# Substitutions in a nanobody against an archaeal NifU domain protein

The target is an archaeal protein containing a NifU C-terminal domain, a family associated with iron-sulfur cluster assembly. The site is mostly helical, with methionines and aromatic side chains alongside polar ones. The binder is a 114-residue nanobody, numbered sequentially like the target rather than by an antibody scheme.

Target sequence: MVDKQLILDSVGPVQAVLDAHDGVVNVIDTTDGIISISLEGGCTGCSATPMTAMQIYYSLMKLDVVNDVLFVNGELPAYMRAFIDDKIGGEASQ

Starting nanobody: QVQLVESGGGLVQAGGSLRLSCAASGSISSFFAVGWYRQAPGKQRELVAAILLYDDTFYADSVKGRFTLSRDNAKNTVYLQMNSLKPEDTAVYYCNVDDGRDYWGQGTQVTVSS

Structure prediction before any mutation:
């Protein structure tokens, strides 16, 4: 069972940044270590959410209990996800 | 409201170096992410390099080992040091900062001749 508080703690710093613009990181589901996320609120210039999504993805995928992270509104472009997957894979080799 | 001004672009021969600067009108320490995108003619804009929370740094595979992203919070400036430039690096480079909303510079042209 994935500890939801651990997930909430890991995204807390991102949520703090979004609070200034009425943005919300929603943790929709944690079943089987697959964390479903939506980014809601004050999105002006939707390209800003890709870096927010990058940070969330990076923070959560480093947790042993997390098997995958899905952004239900497509906030994380595939090529940016690949950048993070490569960095995590490189860190694991060291 | 923040304004970003890029500089340092230009024409350079392959193998050369350029340093791009992005001066912000406000404090960049209030942004959780800073970085650079680029867009070549007829192509989609792509992320080149970013610094996120905790100073975690990410680079596109095509620039790893050649480009270095840094920031100077005291001067509200973001830098991209580009070494070993290739013709494939030719693009308009855009500074980007993000506090939950993104902010963009006007772009600076980098042209690498073979």
């Amino acid at each position: 069972m994935v500890d939801k508080q651990l997930i909430l703690d890991s995204v807390g710093p991102v949520q703090a940044v979004l609070d200034a613009h009425d943005g919300v990181v929603n943790v929709i589901d944690t079943t089987d270590g697959i964390i479903s996320i939506s980014l809601e609120g004050g999105c002006t210039g939707c390209s800003a959410t890709p870096m927010t999504a990058m940070q969330i993805y990076y923070s959560l995928m480093k947790l042993d209990v997390v098997n995958d992270v899905l952004f239900v509104n497509g906030e994380l472009p595939a090529y940016m996800r690949a950048f993070i997957d490569d960095k995590i894979g490189g860190e694991a080799s060291q | 409201q923040v304004q970003l001004v890029e500089s340092g672009g230009g024409l350079v021969q392959a193998g050369g170096s350029l340093r791009l600067s992005c001066a912000a009108s406000g404090s960049i320490s209030s942004f959780f992410a800073v970085g650079w995108y680029r867009q070549a003619p007829g192509k989609q804009r792509e992320l080149v390099a970013a610094i996120l929370l905790y100073d975690d740094t990410f680079y596109a595979d095509s620039v790893k080992g050649r480009f270095t992203l840094s920031r100077d919070n005291a001067k509200n400036t973001v830098y991209l040091q580009m070494n070993s430039l290739k013709p494939e690096d030719t693009a308009v480079y855009y500074c980007n900062v993000d506090d939950g909303r993104d902010y963009w510079g006007q772009g600076t042209q980098v042209t690498v001749s073979s």

Every structure and binding outcome here comes from computation, not experiment.

In the starting model, the nanobody's CDR1 lies against target V17, M51 and T52. CDR2 stretches from target P13 past Q55 and Y58 to K87, and CDR3 reaches target H21 and M51. Framework Y37 and L47 together cover target M51, M54, Y79, M80 and F83.

Each round modifies the working design, meaning the best so far, and is compared with it. All substitutions are in the nanobody.

## Round 1: D56K, D98I and D99H

The predicted change in binding for D56K, D98I and D99H is a large decrease. Binder D56 touches target Y58, D98 touches target M51, and D99 hydrogen bonds to target H21. The variant cannot be placed reliably, so its contacts are unknown. Removing three acidic groups may cost important polar interactions, but no single substitution can be blamed. The starting design stays.

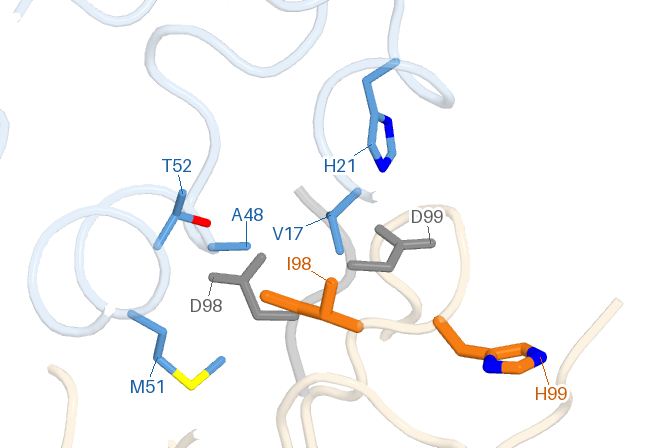
D98I and D99H near target H21, M51 and T52, with old side chains in gray, new ones in orange and target residues in blue. Each close-up shows one of several predicted models, with close polar atoms joined by dashes; some don't hold up in repeat predictions, and the text doesn't count them.

## Round 2: F32L, D56E and D102S

The thing to know about F32L, D56E and D102S is that together they strengthen the predicted interaction. In CDR1, leucine keeps the phenylalanine's contacts with target V17 and T52 and trades M51 for V14, a plausible match of aliphatic side chains.

In CDR2, the longer E56 hydrogen bonds to target Y58 and forms a salt bridge with K87, though it also approaches the like-charged target E91. Binder position 102 remains peripheral, grazing target T49 instead of A48. The credit cannot be divided, and all three carry forward.

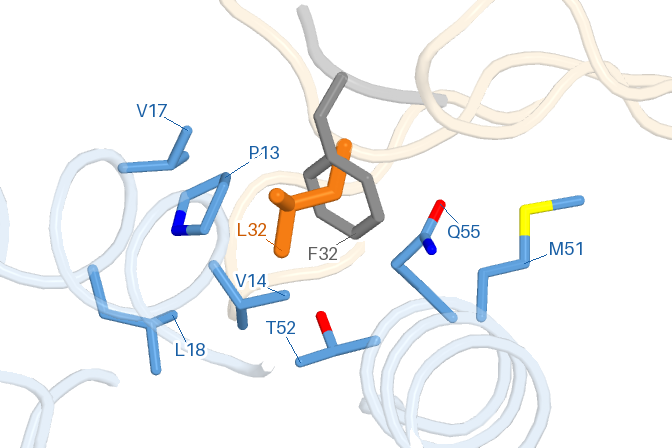
F32L beside target V14, V17, M51 and T52.

## Round 3: A50S and D98S

When A50S and D98S enter the working design, predicted binding is greatly weakened. Binder A50 and D98 both touch target M51, and the variant yields no dependable pose. A hydroxyl at position 50 may be unwelcome beside methionine, or serine at 98 may be too short to replace aspartate. Neither is kept.

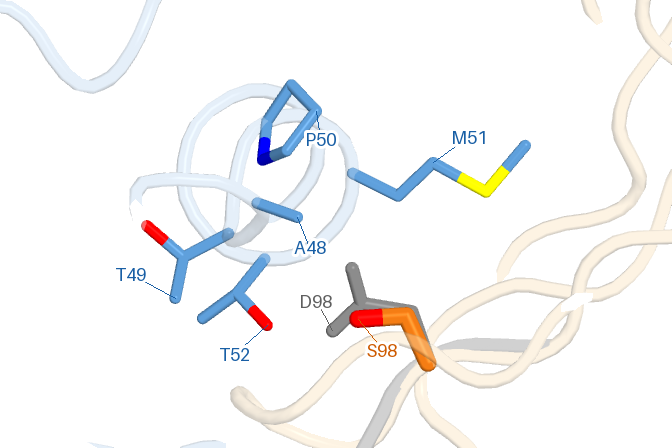
D98S near target T49, M51 and T52, with the variant laid onto the earlier design's pose.

## Round 4: G35N and F58W

For G35N with F58W, the computed result is a large drop in binding. Binder G35 has no consistent target contact, while binder F58 sits among target M54, Y58, I84 and K87. With no trustworthy model of the variant, crowding is only a guess: tryptophan may overfill that space, or asparagine may disturb the nanobody where glycine needs no room. Both are dropped.

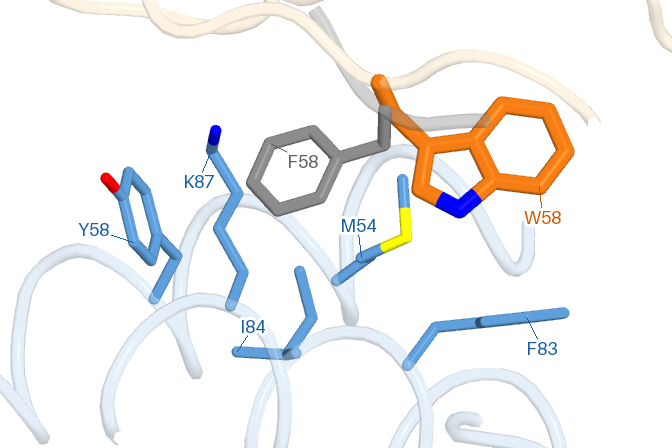
F58W among target M54, Y58, F83, I84 and K87.

## Round 5: A50Y, E56I and G100H

The main point about A50Y, E56I and G100H is that they greatly weaken the modelled interaction. The variant has no convincing placement. Isoleucine cannot make the polar bonds of binder E56 to target Y58 and K87. The other substitutions add rings where binder A50 meets target M51 and binder G100 skims target L18, T49 and T52. Bulk or lost polarity could be responsible, and the working design stands.

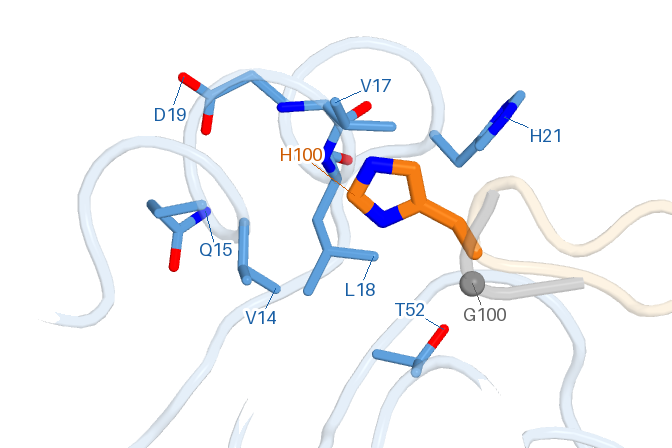
G100H near target L18, H21 and T52, with the variant superimposed on the earlier design's pose.

## Round 6: A33T and F58I

With A33T and F58I introduced, predicted binding improves. Binder T33 touches target M51, as alanine does. Binder I58 keeps target I84 and K87 but gives up M54 and Y58.

The neighbors also adjust. Binder L47 gains target M51, D61 gains target F83, and L52 moves from target M54 and Q55 to Y58. The smaller, branched side chain at 58 may let the surfaces settle together, although T33 could contribute too. Both join the working design.

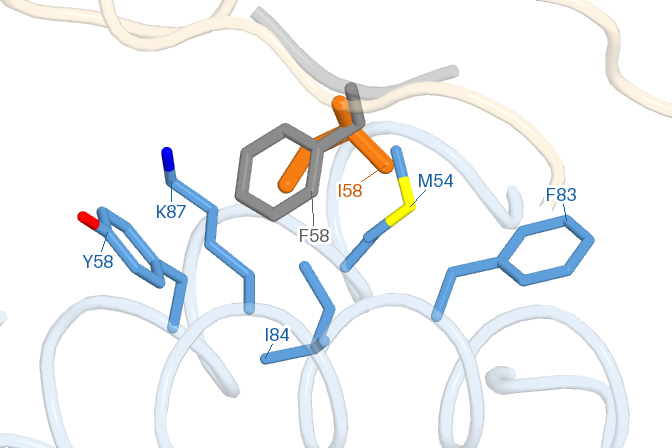
F58I near target M54, Y58, I84 and K87.

## Round 7: L32Y and E56D

The expected effect of L32Y and E56D on binding is a decrease. Binder Y32 gains target Q55 and a hydrogen bond to T52 but loses V14. The shorter binder D56 still hydrogen bonds to target Y58 but has no salt bridge to K87, and binder L47 loses target M51.

The pair reverses the direction of round 2, returning to an aromatic at 32 and aspartate at 56. The new hydrogen bond apparently does not make up for the losses, so L32 and E56 remain.

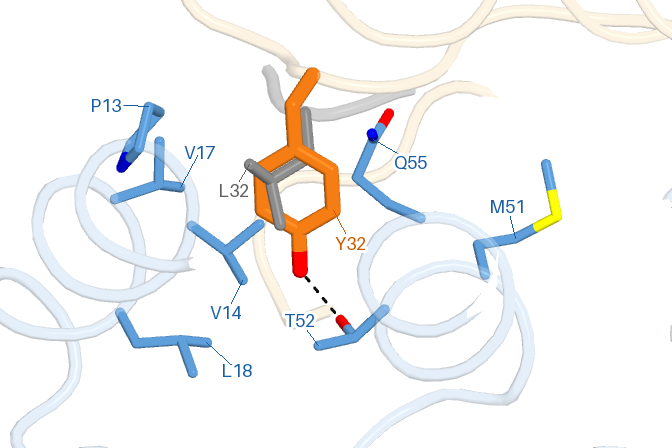
L32Y beside target V14, V17, T52 and Q55.

## Round 8: Y54H and D55G

What matters about Y54H and D55G is that they are predicted to strengthen the interaction. Binder position 54 only brushes target P13 with either ring, and binder position 55 has no lasting contact before or after. Binder E56 loses its hydrogen bond to target Y58 and its salt bridge to K87, but also its unfavorable proximity to E91.

The contacts do not clearly explain the gain. Glycine may ease the CDR2 turn, or less negative charge may suit this acidic target. Both substitutions carry forward.

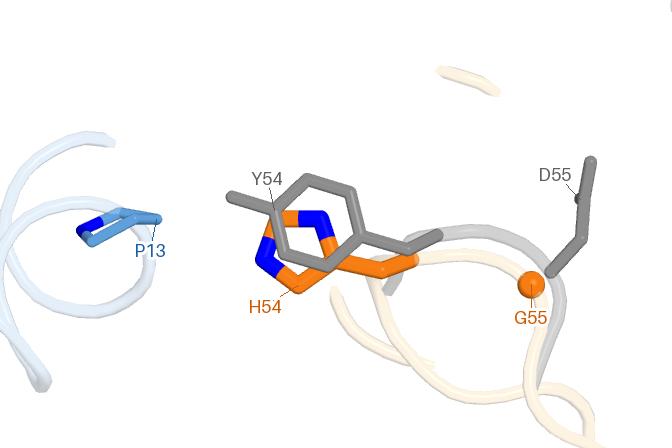
Y54H and D55G near target P13.

## Round 9: T33P and I58M

When T33P and I58M are added, predicted binding is weakened. Binder P33 still touches target M51. Binder M58 adds target M54 and F83 to the contacts of isoleucine, and binder L52 regains target Q55.

However, binder L32 loses target V14 and T52, and L47 loses target M51. Proline may distort CDR1, or methionine may shift the fit. Reaching more of the target at one position does not ensure a better interface, and the pair is dropped.

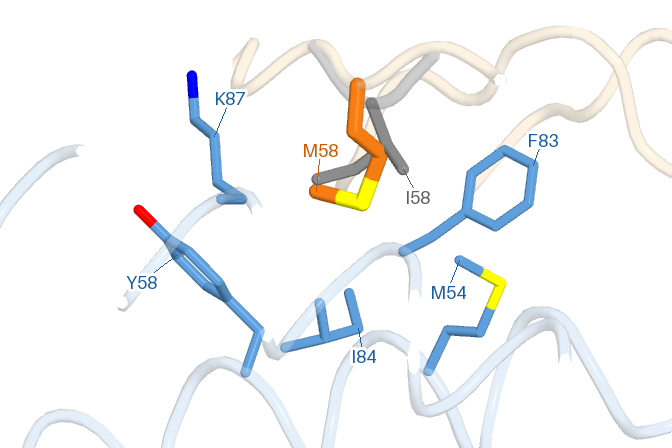
I58M among target M54, F83, I84 and K87.

## Round 10: L52F and D99V

The predicted binding change for L52F and D99V is a steep decrease. Binder F52 exchanges target Y58 for M54, Q55 and I84. Binder V99 still touches target H21, but its side chain cannot hydrogen bond as aspartate does.

Binder I58 gains target M54, while L47 loses target M51 and Y79, including its backbone hydrogen bond to Y79. The larger ring may push the framework away as CDR3 loses a polar anchor. Neither substitution is kept.

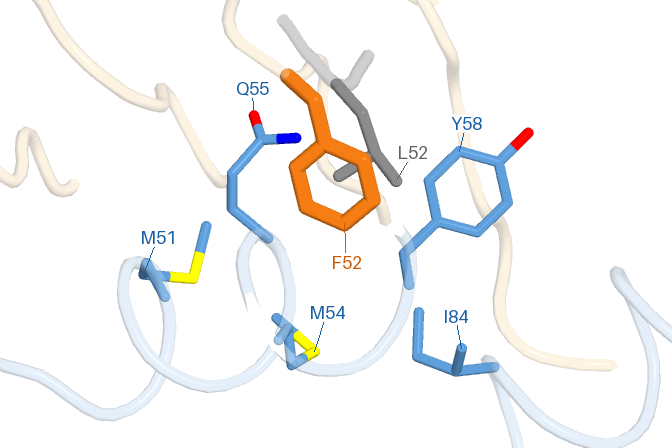
L52F near target M54, Q55, Y58 and I84.

## Round 11: T57S, D99E and S102G

The thing to know about T57S, D99E and S102G is that they sharply weaken the computed interaction, conservative as they look. Binder S57 loses the backbone hydrogen bond to target K87. Binder E99 bonds to target H21 through backbone rather than side chain, and G102 loses a faint contact with target T49.

Elsewhere, binder Y37 loses target M80, L47 loses target M51 and D98 loses packing against target T49. Binder I58 gains target M54, but E56 again nears target E91. This suggests widespread loosening, and the working design is unchanged.

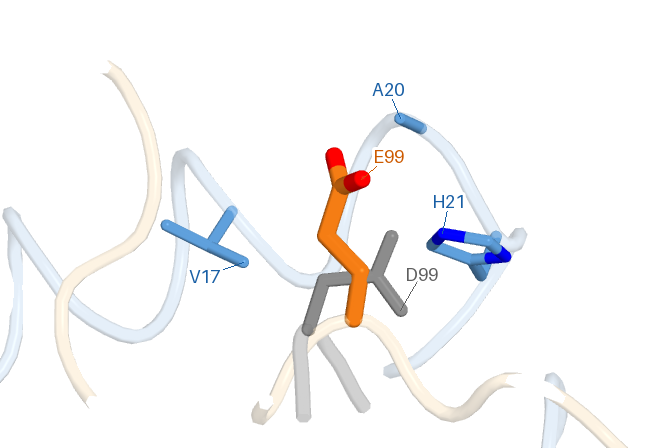
D99E near target V17, A20 and H21.

## Round 12: E56D, I58L and R101E

Introducing E56D, I58L and R101E leaves predicted binding much weaker. Binder D56 gains a hydrogen bond to target Y58 and touches K87, but sits near the acidic E91. Binder L58 adds target M54. In CDR3, R101 rests against target H21, whereas E101 only grazes H21, C46 and T49.

Charge reversal against an acidic target is a plausible cause, though it is not isolated. All three are discarded.

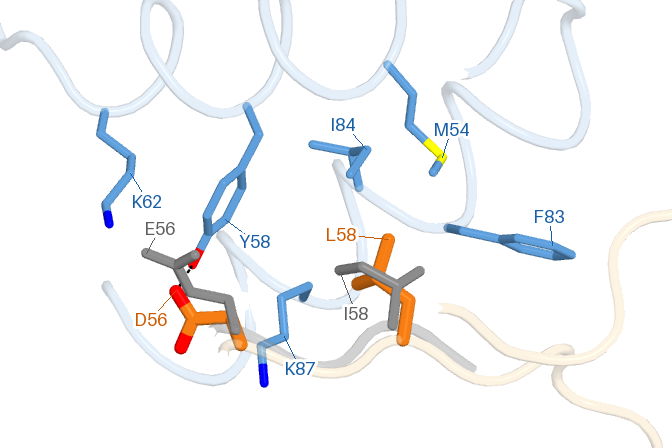
I58L and E56D near target M54, Y58, I84 and K87.

## Round 13: S30T and D98E

For S30T and D98E, the modelled change in binding is a decrease. Binder position 30 makes only glancing contact with target V17 either way. In the working design, binder D98 hydrogen bonds to target T49 and T52 and lies against T49 and M51.

Glutamate keeps that packing and the T52 bond but trades the T49 bond for bonds to the backbone of target M51 and T52. Binder L47 again loses target M51, so the extra length may displace the nanobody. The pair is not retained.

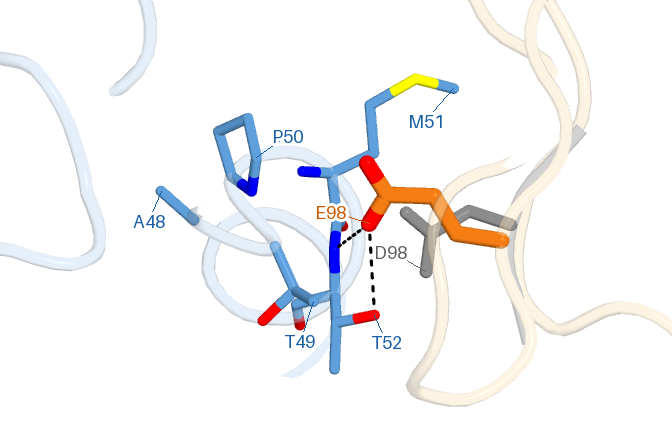
D98E beside target T49, M51 and T52.

## Round 14: L53Q and D99W

The main point about L53Q and D99W is that they are expected to weaken the interaction greatly. Binder Q53 keeps the contacts of leucine with target P13 and Q55 and adds a hydrogen bond to the P13 backbone. Binder W99 stays against target H21 but bonds only through backbone.

Losing the aspartate's side-chain bond would fit rounds 10 and 11, though a polar residue at 53 may also be costly. Both are dropped.

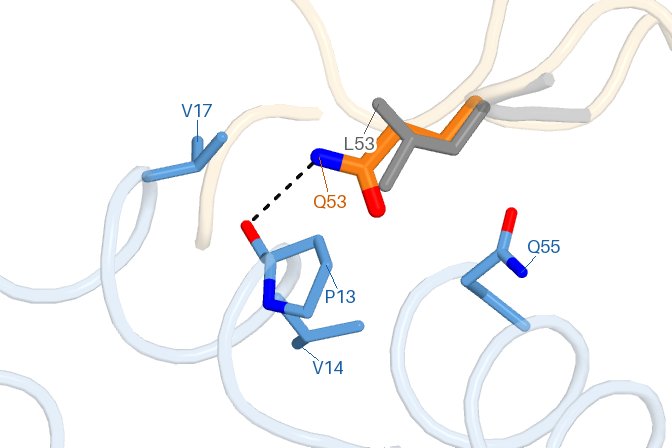
L53Q beside target P13 and Q55.

## Round 15: T33P and Y59L

When T33P and Y59L go into the working design, computed binding is weakened. Binder position 33 still meets target M51, and position 59 still only brushes target F83, so the contacts offer no explanation. Proline also appears in the decline of round 9, which hints at a backbone problem without isolating it. T33 and Y59 stay.

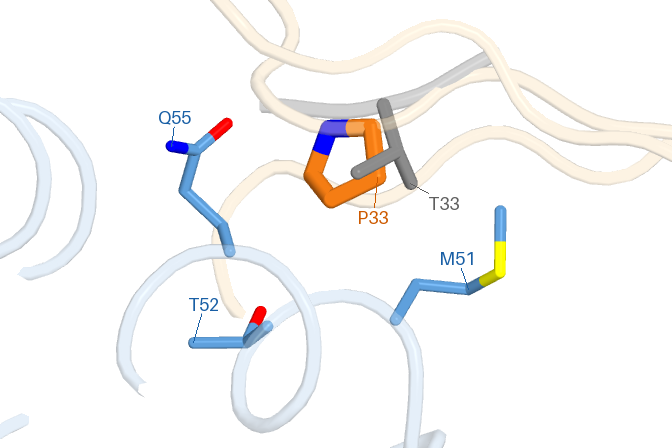
T33P near target M51, T52 and Q55.

## Round 16: L53R, Y59F and S102L

The predicted effect of L53R, Y59F and S102L on binding is a large decrease, and no credible pose emerges. Binder Y59 and S102 are marginal to the interface, near target F83 and T49 respectively. Binder L53 lies against target P13 and Q55, with a backbone hydrogen bond to Q55. A long, charged arginine there is the natural suspect, but that is an inference. None is kept.

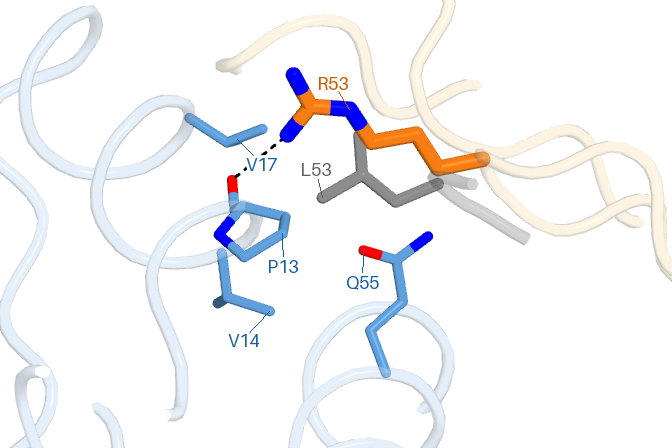
L53R near target P13, V14 and Q55.

## Round 17: D98N and R101Q

What matters about D98N and R101Q is that they weaken the predicted interaction. Binder N98 keeps the hydrogen bond to target T52 and touches A48, but loses T49 and M51. Binder Q101 stays against target H21 and gains a hydrogen bond to T44, while D99 adds a backbone bond to target H21. These gains apparently cannot replace what the charged residues provide, and the pair is dropped.

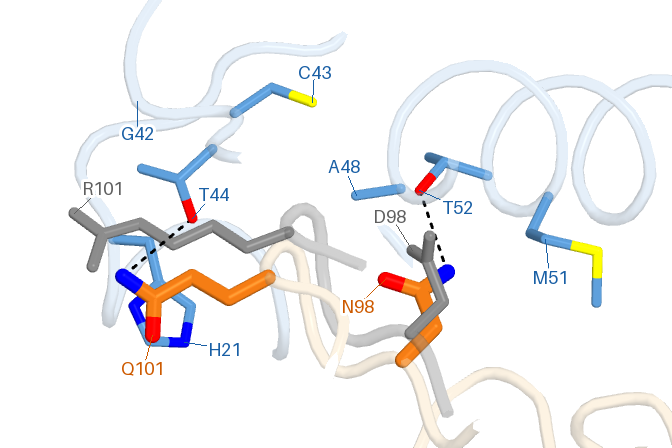
D98N and R101Q near target H21, T44, A48, M51 and T52.

## The resulting design

The best overall is the round 8 design, carrying F32L, A33T, Y54H, D55G, D56E, F58I and D102S. Its predicted binding is far better than that of the starting nanobody, and its modelled interface is moderately confident.

Final nanobody: QVQLVESGGGLVQAGGSLRLSCAASGSISSFLTVGWYRQAPGKQRELVAAILLHGETIYADSVKGRFTLSRDNAKNTVYLQMNSLKPEDTAVYYCNVDDGRSYWGQGTQVTVSS

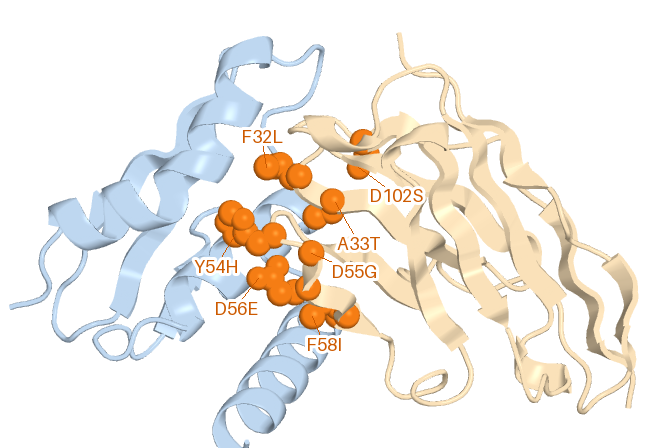
The whole final complex, with the target in pale blue, the binder in pale orange and side chains that differ from the start as orange spheres.

## What this target wants

The predictions favor a hydrophobic center, with binder Y37 and L47 covering target M51 and M80, and L47 extending to target M54, Y79 and F83. Several weaker variants lose the contact between binder L47 and target M51. Around this center, they favor medium-sized aliphatic side chains: binder L32 at target V14 and V17, L52 at target Y58, L53 at target P13 and Q55, and I58 at target I84 and K87.

The favored polar contacts are binder D98 with target T49 and T52, D99 and R101 with target H21, and the backbone hydrogen bond between binder T57 and target K87. Every variant that replaces either CDR3 aspartate is predicted to bind worse, even with glutamate. Binder E56 is retained, but its salt bridge appears dispensable.

The predictions argue against proline at binder position 33, replacing A50, aromatic rings at 32, 52 or 58, polar residues at 53 and an acid at 101. Because every substitution comes with others, these are tendencies rather than isolated effects. Overall, they favor preserving the fit of the whole interface over adding contacts at one position.